Editing a minibinder against a bacterial putative zinc protease

The target is a bacterial putative ATP-dependent zinc protease domain-containing protein.

Target sequence: MSASECIGWREWARLPELGIDAIKVKVDTGARTSALHAFEVKTFMQDGREWVRFRIHPLQNNTELECECVCPVLDRRQVSDSGGHREERVVIQADIEMGGRRWPIEITLTDRETMKFRMLLGRTAMKGLHVDPQASFLLGGNQRESL

Starting binder: QFHRTLRFKNGRPPDRRLTRYLAHPRARVSDRIYRDKNGNRVFEIRVTINGKTQVFRYIVEKAQ

Predicted starting complex, target first:
């Protein structure tokens, strides 16, 4: 991310490595690390390396399809949820794509459903970005394109 | 580095033909989601058994 760019408080994003073609992200400047709703999260060891298997919903408006993903564990992190409870979350690294730019971010996996957003974009994913708290979807992507 | 597989909720496809094909021990599966020319979002799953491929398509989001 080399140039300054402004994003709204919510944006459309892609997570190509996870098969997510369109997901609404809520920008959360109160969170250090991004979070993604995932379920049936289980870790395992293979060849001396820790891996995580988890499921996500690849479509914004359909829960009948689920995507099972397997990738290396990057880290385990203590995080505080919106209710003030601390929990340990598995962290993965995956590319996010927004506004035609693609870069790696760290994502915590949480099985707690957040209301209208399956993904929160945290501060570490926003290097070089400015947030306009009164704007939405500044990076393109409208309802027709995101479908 | 990433391995991913699309599945229907509870592992149950919407029709019995797909269920039978997916249960075959030598089935090889590939899948994708794409937009058709009417703007619908389609889940396509290809099941190959002994060199023969069957294709199943399901509309998972209708055009607005």
């Amino acid at each position: 991310m080399s140039a300054s760019e402004c994003i709204g408080w919510r944006e459309w994003a892609r997570l190509p490595e996870l098969g997510i073609d369109a997901i609404k992200v809520k920008v959360d400047t109160g969170a250090r690390t991004s979070a993604l709703h995932a379920f049936e999260v289980k870790t395992f060891m293979q060849d001396g390396r820790e891996w995580v298997r988890f499921r996500i919903h690849p479509l914004q408006n359909n829960t009948e399809l689920e995507c099972e993903c397997v990738c290396p564990v990057l880290d385990r992190r203590q995080v505080s949820d919106s209710g003030g409870h601390r929990e340990e979350r598995v962290v993965i690294q995956a590319d996010i794509e927004m506004g035609g730019r693609r870069w790696p971010i760290e994502i915590t996996l949480t099985d707690r459903e957040t209301m209208k957003f399956r993904m929160l974009l945290g501060r570490t994913a926003m290097k070089g970005l400015h947030v306009d708290p009164q704007a939405s979807f500044l990076l393109g992507g409208n309802q027709r394109e995101s479908l | 580095q990433f391995h991913r597989t699309l599945r229907f909720k509870n592992g149950r496809p919407p029709d019995r033909r797909l269920t039978r094909y997916l249960a075959h021990p030598r089935a090889r599966v590939s899948d994708r989601i794409y937009r058709d020319k009417n703007g619908n979002r389609v889940f396509e799953i290809r099941v190959t058994i002994n060199g023969k491929t069957q294709v199943f398509r399901y509309i998972v989001e209708k055009a607005q």

All structures and binding outcomes here are predictions from modeled target–binder complexes, not measurements.

Round 1 changes the binder's histidine 3 to tryptophan. His3, in the first strand, shares a backbone hydrogen bond with target Val70. Predicted affinity is lower, and the edit is dropped. The model cannot place this variant reliably, perhaps because the bulky indole disturbs strand pairing.

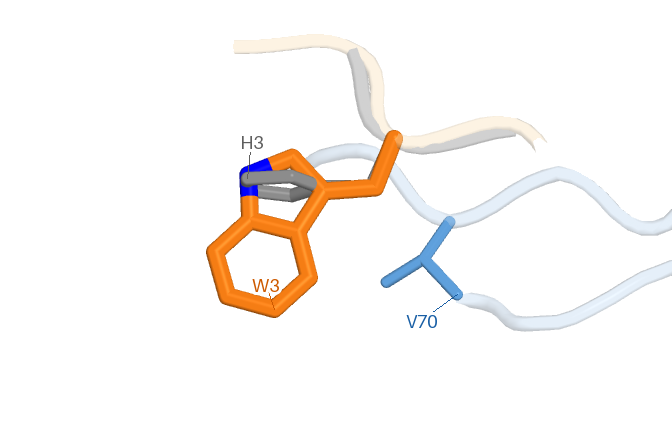
Histidine 3 to tryptophan near target Val70, with the old side chain gray, the new one orange and target residues blue. Throughout, dashed lines are the polar contacts of just the one model drawn; the description keeps to bonds found in a majority of the models.

Round 2 changes arginine 35 to glutamate, replacing a second-strand residue that rests against target Leu147. Predicted affinity hardly moves, so the starting design stays. Glu35 forms a salt bridge with target Arg144, which may merely offset the lost packing.

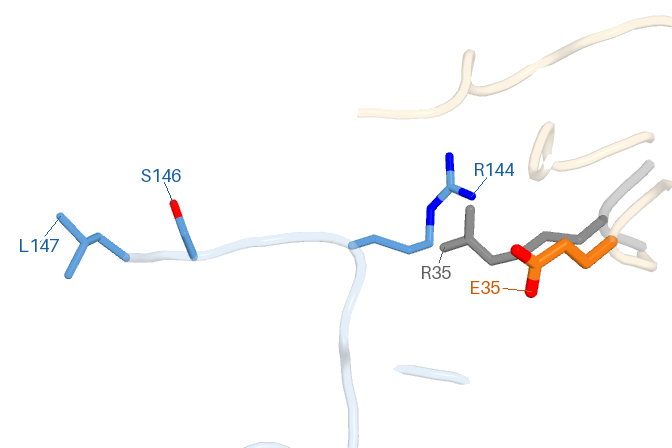
Arginine 35 to glutamate, with target Arg144, Ser146 and Leu147.

Round 3 changes aspartate 31 to asparagine, at a second-strand position with no stable target contact. Predicted affinity is much higher, making this the running best. The binder shifts, and Asn31 lies against target Leu59 and Asn62, hydrogen bonding to the latter. Binder Arg4 and Pro25 gain hydrogen bonds to target Glu17 and Arg14, respectively. A neutral amide, able to donate hydrogen bonds, probably suits this loop better than a carboxylate, given the acidic target residues nearby.

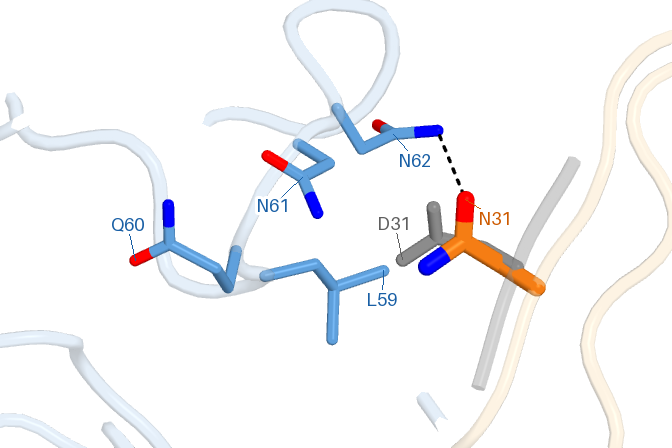
Aspartate 31 to asparagine near target Leu59 and Asn62, with the old binder laid onto the new pose.

Round 4 combines aspartate 15 to serine with phenylalanine 43 to leucine. Loop residue Asp15 has no lasting target contact, while third-strand Phe43 touches target Leu59, Asn62, Glu64 and Leu65. The pair is computed to be favorable and is carried forward. Ser15 remains unengaged, Leu43 keeps only Asn62, and binder Asn31 gains a hydrogen bond to the backbone of target Gln60. The smaller leucine may let Asn31 settle, but neither edit can be credited alone.

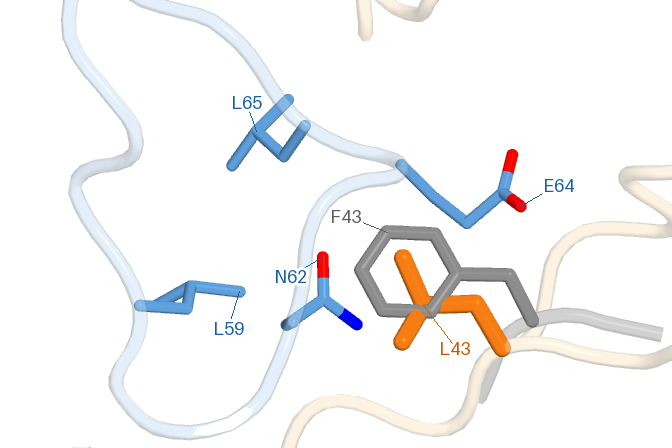
Phenylalanine 43 to leucine, with target Leu59, Asn62, Glu64 and Leu65.

Round 5 changes threonine 5 to tyrosine and lysine 9 to leucine. Thr5 pairs its backbone with target Glu68. Lys9, just past the first strand, pairs likewise with target Glu64 and hydrogen bonds to target Thr63. By the model, the variant is far less likely to bind, and it is discarded. No dependable pose emerges; either edit could have upset the pairing.

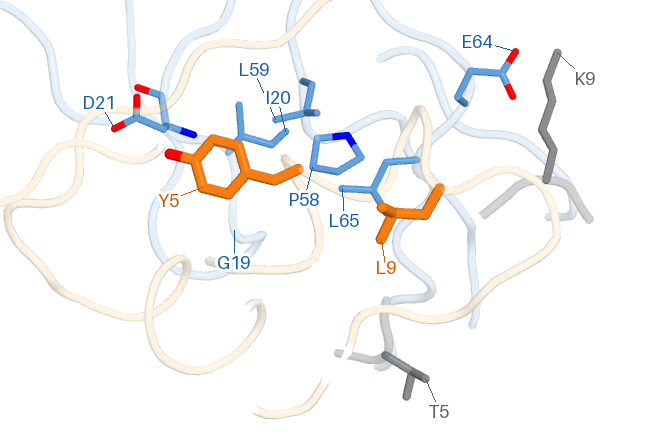
Threonine 5 to tyrosine and lysine 9 to leucine, laid onto the earlier pose near target Gly19, Pro58, Glu64 and Leu65.

Round 6 changes arginine 7 to proline. First-strand Arg7 shares a backbone hydrogen bond with target Glu66 and sits near the like-charged target Arg55. The edit is expected to reduce affinity sharply and is dropped. The variant finds no convincing placement. Proline lacks an amide hydrogen and restricts the backbone, so it probably breaks the strand pairing.

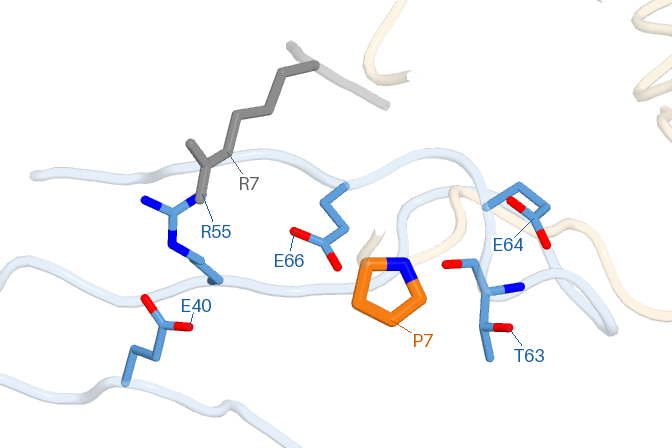
Arginine 7 to proline, laid onto the earlier pose near target Arg55 and Glu66.

Round 7 changes tyrosine 58 to serine, at a fourth-strand position without steady target contact. This is predicted to be helpful and joins the running best. Ser58 makes no steady contact either. Binder Arg7 no longer sits close to target Arg55, possibly easing repulsion, but the contacts offer no direct explanation.

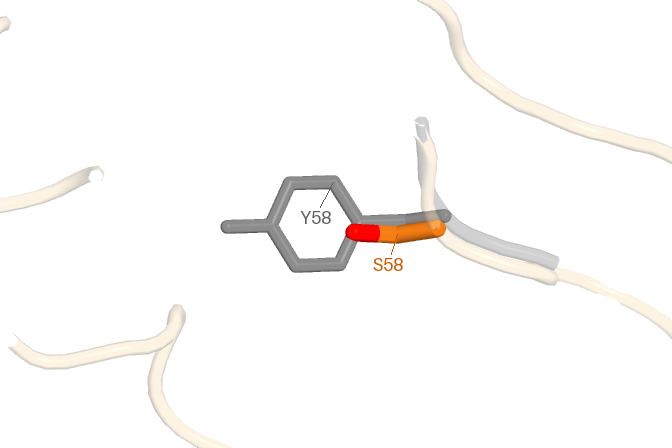
Tyrosine 58 to serine, with no target residue close enough to draw.

Round 8 changes leucine 6 to tyrosine and isoleucine 33 to threonine. First-strand Leu6 rests on target Leu65 and Cys67, and second-strand Ile33 grazes target Asn62 and Glu64. Together they are predicted to be harmless, but are not kept. Tyr6 also reaches target Pro58, while Thr33 brushes only Asn62. Binder Pro25 and Asn31 lose hydrogen bonds to target Arg14 and Asn62, perhaps canceling the added packing.

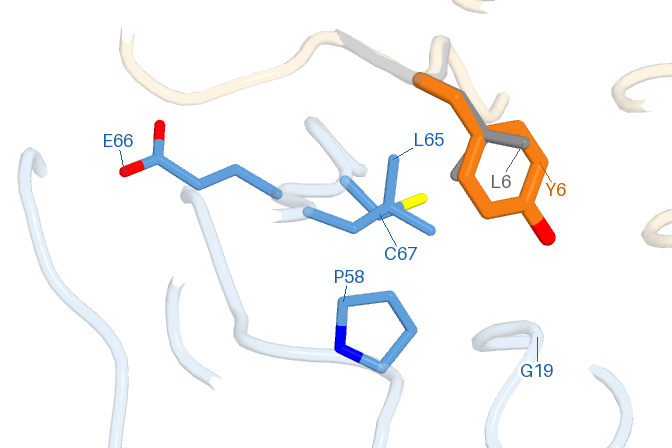
Leucine 6 to tyrosine, with target Pro58, Leu65 and Cys67.

Round 9 changes arginine 4 to aspartate and arginine 28 to lysine. First-strand Arg4 hydrogen bonds to the backbone of target Glu17 and lies across Leu18, Gly19 and Cys67; second-strand Arg28 skims target Asp21. The pair is computed to be unfavorable and is dropped. Asp4 only grazes target Cys67 and Glu68, Lys28 brushes target Gln143, and binder His3 loses its backbone bond. Losing arginine's reach at position 4 is the likelier cause, though it is not isolated.

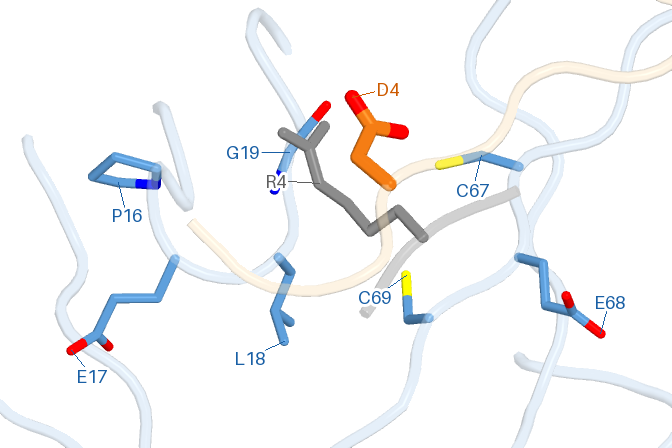
Arginine 4 to aspartate, with target Glu17, Leu18, Gly19 and Cys67.

Round 10 tries leucine 6 to tyrosine alone, again replacing the side chain on target Leu65 and Cys67. Predicted affinity is about the same, and the running best stands. Tyr6 keeps those contacts and adds target Pro58, so the extra packing apparently offers little even by itself.

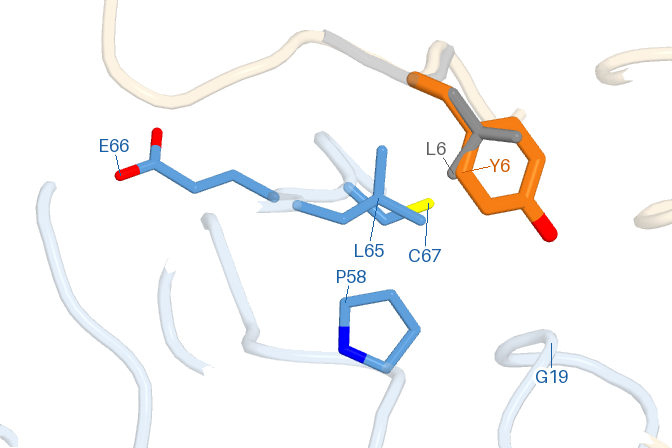
Leucine 6 to tyrosine alone, beside target Pro58, Leu65 and Cys67.

Round 11 changes serine 30 to threonine, where the second strand has no persistent target contact. The edit is computed to be neutral and is left behind. Thr30 is equally unengaged, so its added methyl presumably has nothing to grip.

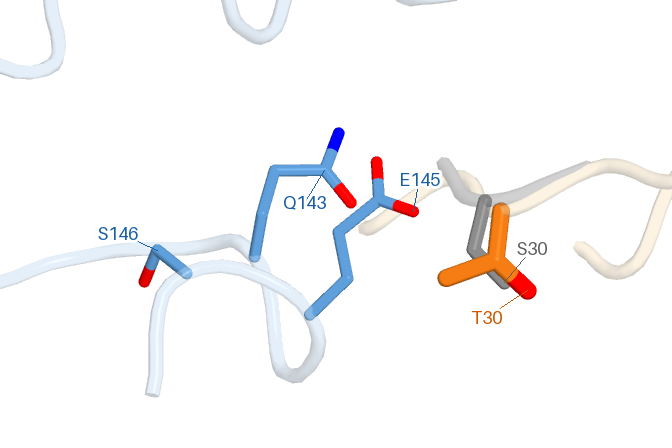
Serine 30 to threonine, with target Gln143, Glu145 and Ser146.

Round 12 changes phenylalanine 2 to methionine and leucine 43 to glutamine. Phe2, just before the first strand, nestles among target Glu17, Leu18, Cys71 and Ala94; Leu43 now only brushes target Asn62 and Glu64. Predicted affinity is far lower, and both edits are dropped. Met2 misses Ala94, and Gln43 holds no steady contact. Flexible methionine may fill the patch less well than a ring, or polar glutamine may unsettle the binder's sheet.

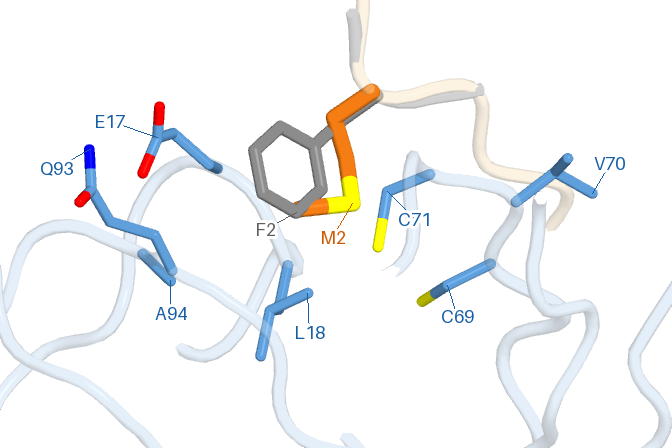
Phenylalanine 2 to methionine, with target Glu17, Leu18, Cys71 and Ala94.

Round 13 changes arginine 57 to proline, at a fourth-strand site lacking stable target contact. It is predicted to be harmless, though not retained. Pro57 also stays off the target and is probably tolerated because, unlike position 7, it has no pairing with the target to break.

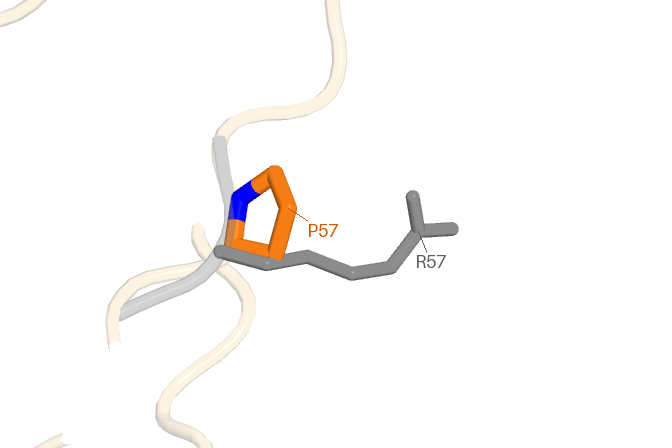
Arginine 57 to proline, with no target residue near enough to show.

Round 14 changes serine 30 to glycine, returning to that unengaged second-strand site. By the model, binding is about as likely as before, so serine stays. Gly30 just grazes target Arg144, suggesting again that this side chain matters little.

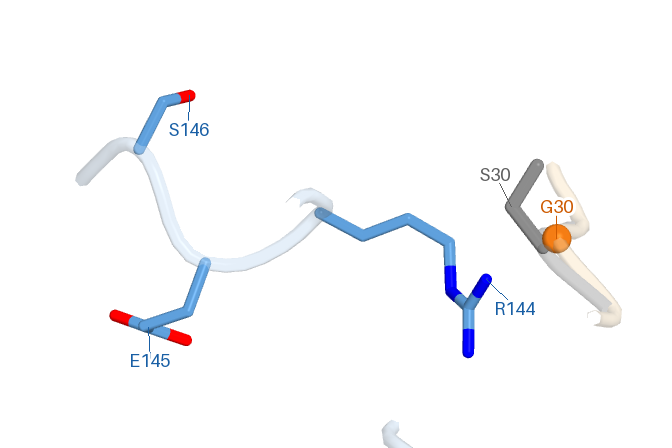
Serine 30 to glycine, with target Arg144, Glu145 and Ser146.

Round 15 changes histidine 3 to isoleucine and isoleucine 33 to threonine. His3 pairs with target Val70, and Ile33 lightly touches target Asn62 and Glu64. Expected affinity is essentially unchanged, and neither edit is kept. Thr33 brushes Asn62, which loses its hydrogen bond to binder Asn31. Ile3 preserves the backbone bond, plausibly because β-branched residues suit strands.

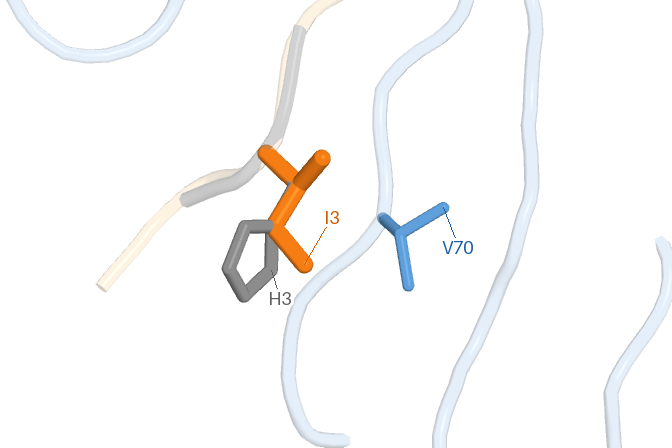
Histidine 3 to isoleucine, beside target Val70.

Round 16 changes arginine 41 to leucine. In the running best, this third-strand arginine forms a salt bridge with target Glu64. Predicted affinity holds level, and arginine stays. Leu41 makes only glancing contact with Glu64, so the bridge seems to contribute little, as is common for exposed charge pairs.

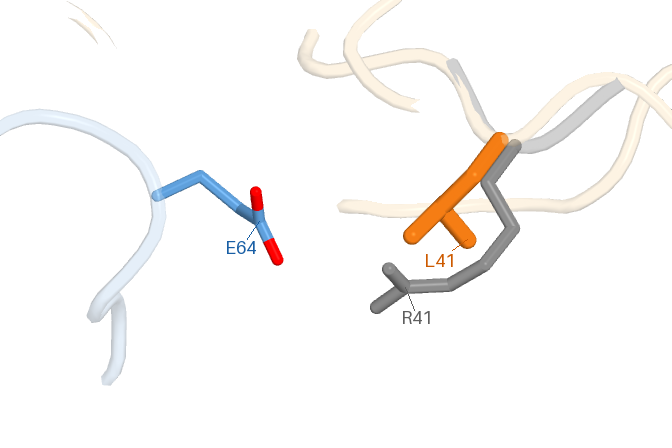
Arginine 41 to leucine, beside target Glu64.

Round 17 changes arginine 7 to glutamate and isoleucine 45 to tyrosine. Arg7 pairs with target Glu66, and third-strand Ile45 leans on target Leu59. The combination is predicted to be very harmful and is discarded. Yet Glu7 keeps the pairing and gains a salt bridge with target Arg55, while Tyr45 touches target Leu59 and Leu65. Binder Gln1 leaves target Pro72, but the contacts do not explain so large a loss.

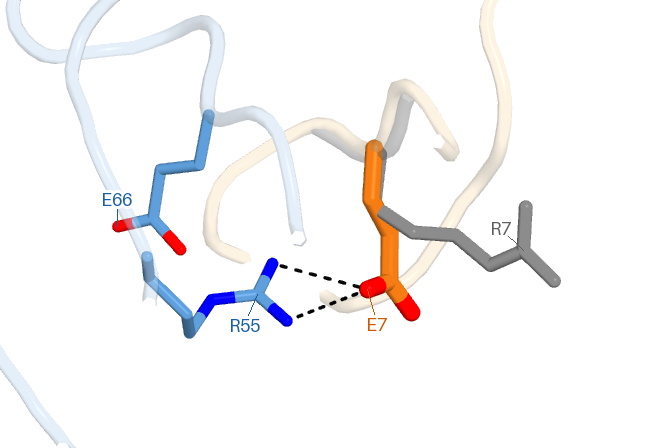
Arginine 7 to glutamate, with target Arg55 and Glu66.

The overall best comes from round 7, with predicted affinity far higher than the start. It carries aspartate 15 to serine, aspartate 31 to asparagine, phenylalanine 43 to leucine and tyrosine 58 to serine.

Final binder: QFHRTLRFKNGRPPSRRLTRYLAHPRARVSNRIYRDKNGNRVLEIRVTINGKTQVFRSIVEKAQ

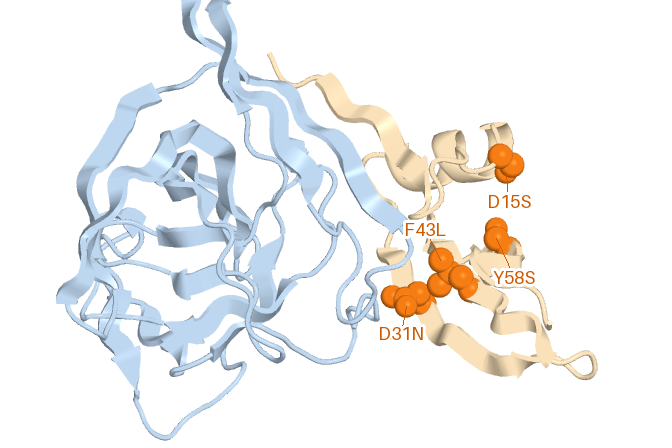
The final complex, with the target pale blue, the binder pale orange and side chains that differ from the start as orange spheres.

The predictions favor a binder strand whose backbone at positions 3, 5, 7 and 9 pairs with target Val70, Glu68, Glu66 and Glu64. Histidine or isoleucine serves at 3, whereas tryptophan there and proline at 7 are best avoided. Between these, leucine or tyrosine at 6 covers target Leu65 and Cys67. Aromatic Phe2 and long Arg4 appear worth keeping against the target's helix at Glu17 and Leu18, although each was replaced only alongside another edit. The same doubt attaches to avoiding Tyr5, Glu7, Leu9, Gln43 and Tyr45 in the binder.

The clearest predicted gain comes from a neutral amide rather than an acid at binder position 31, facing target Leu59 and Asn62. The model also favors serine at 58, and Ser15 together with Leu43, for less certain reasons. Added salt bridges bring no predicted gain in these variants, so preserving the strand pairing and Asn31 comes first.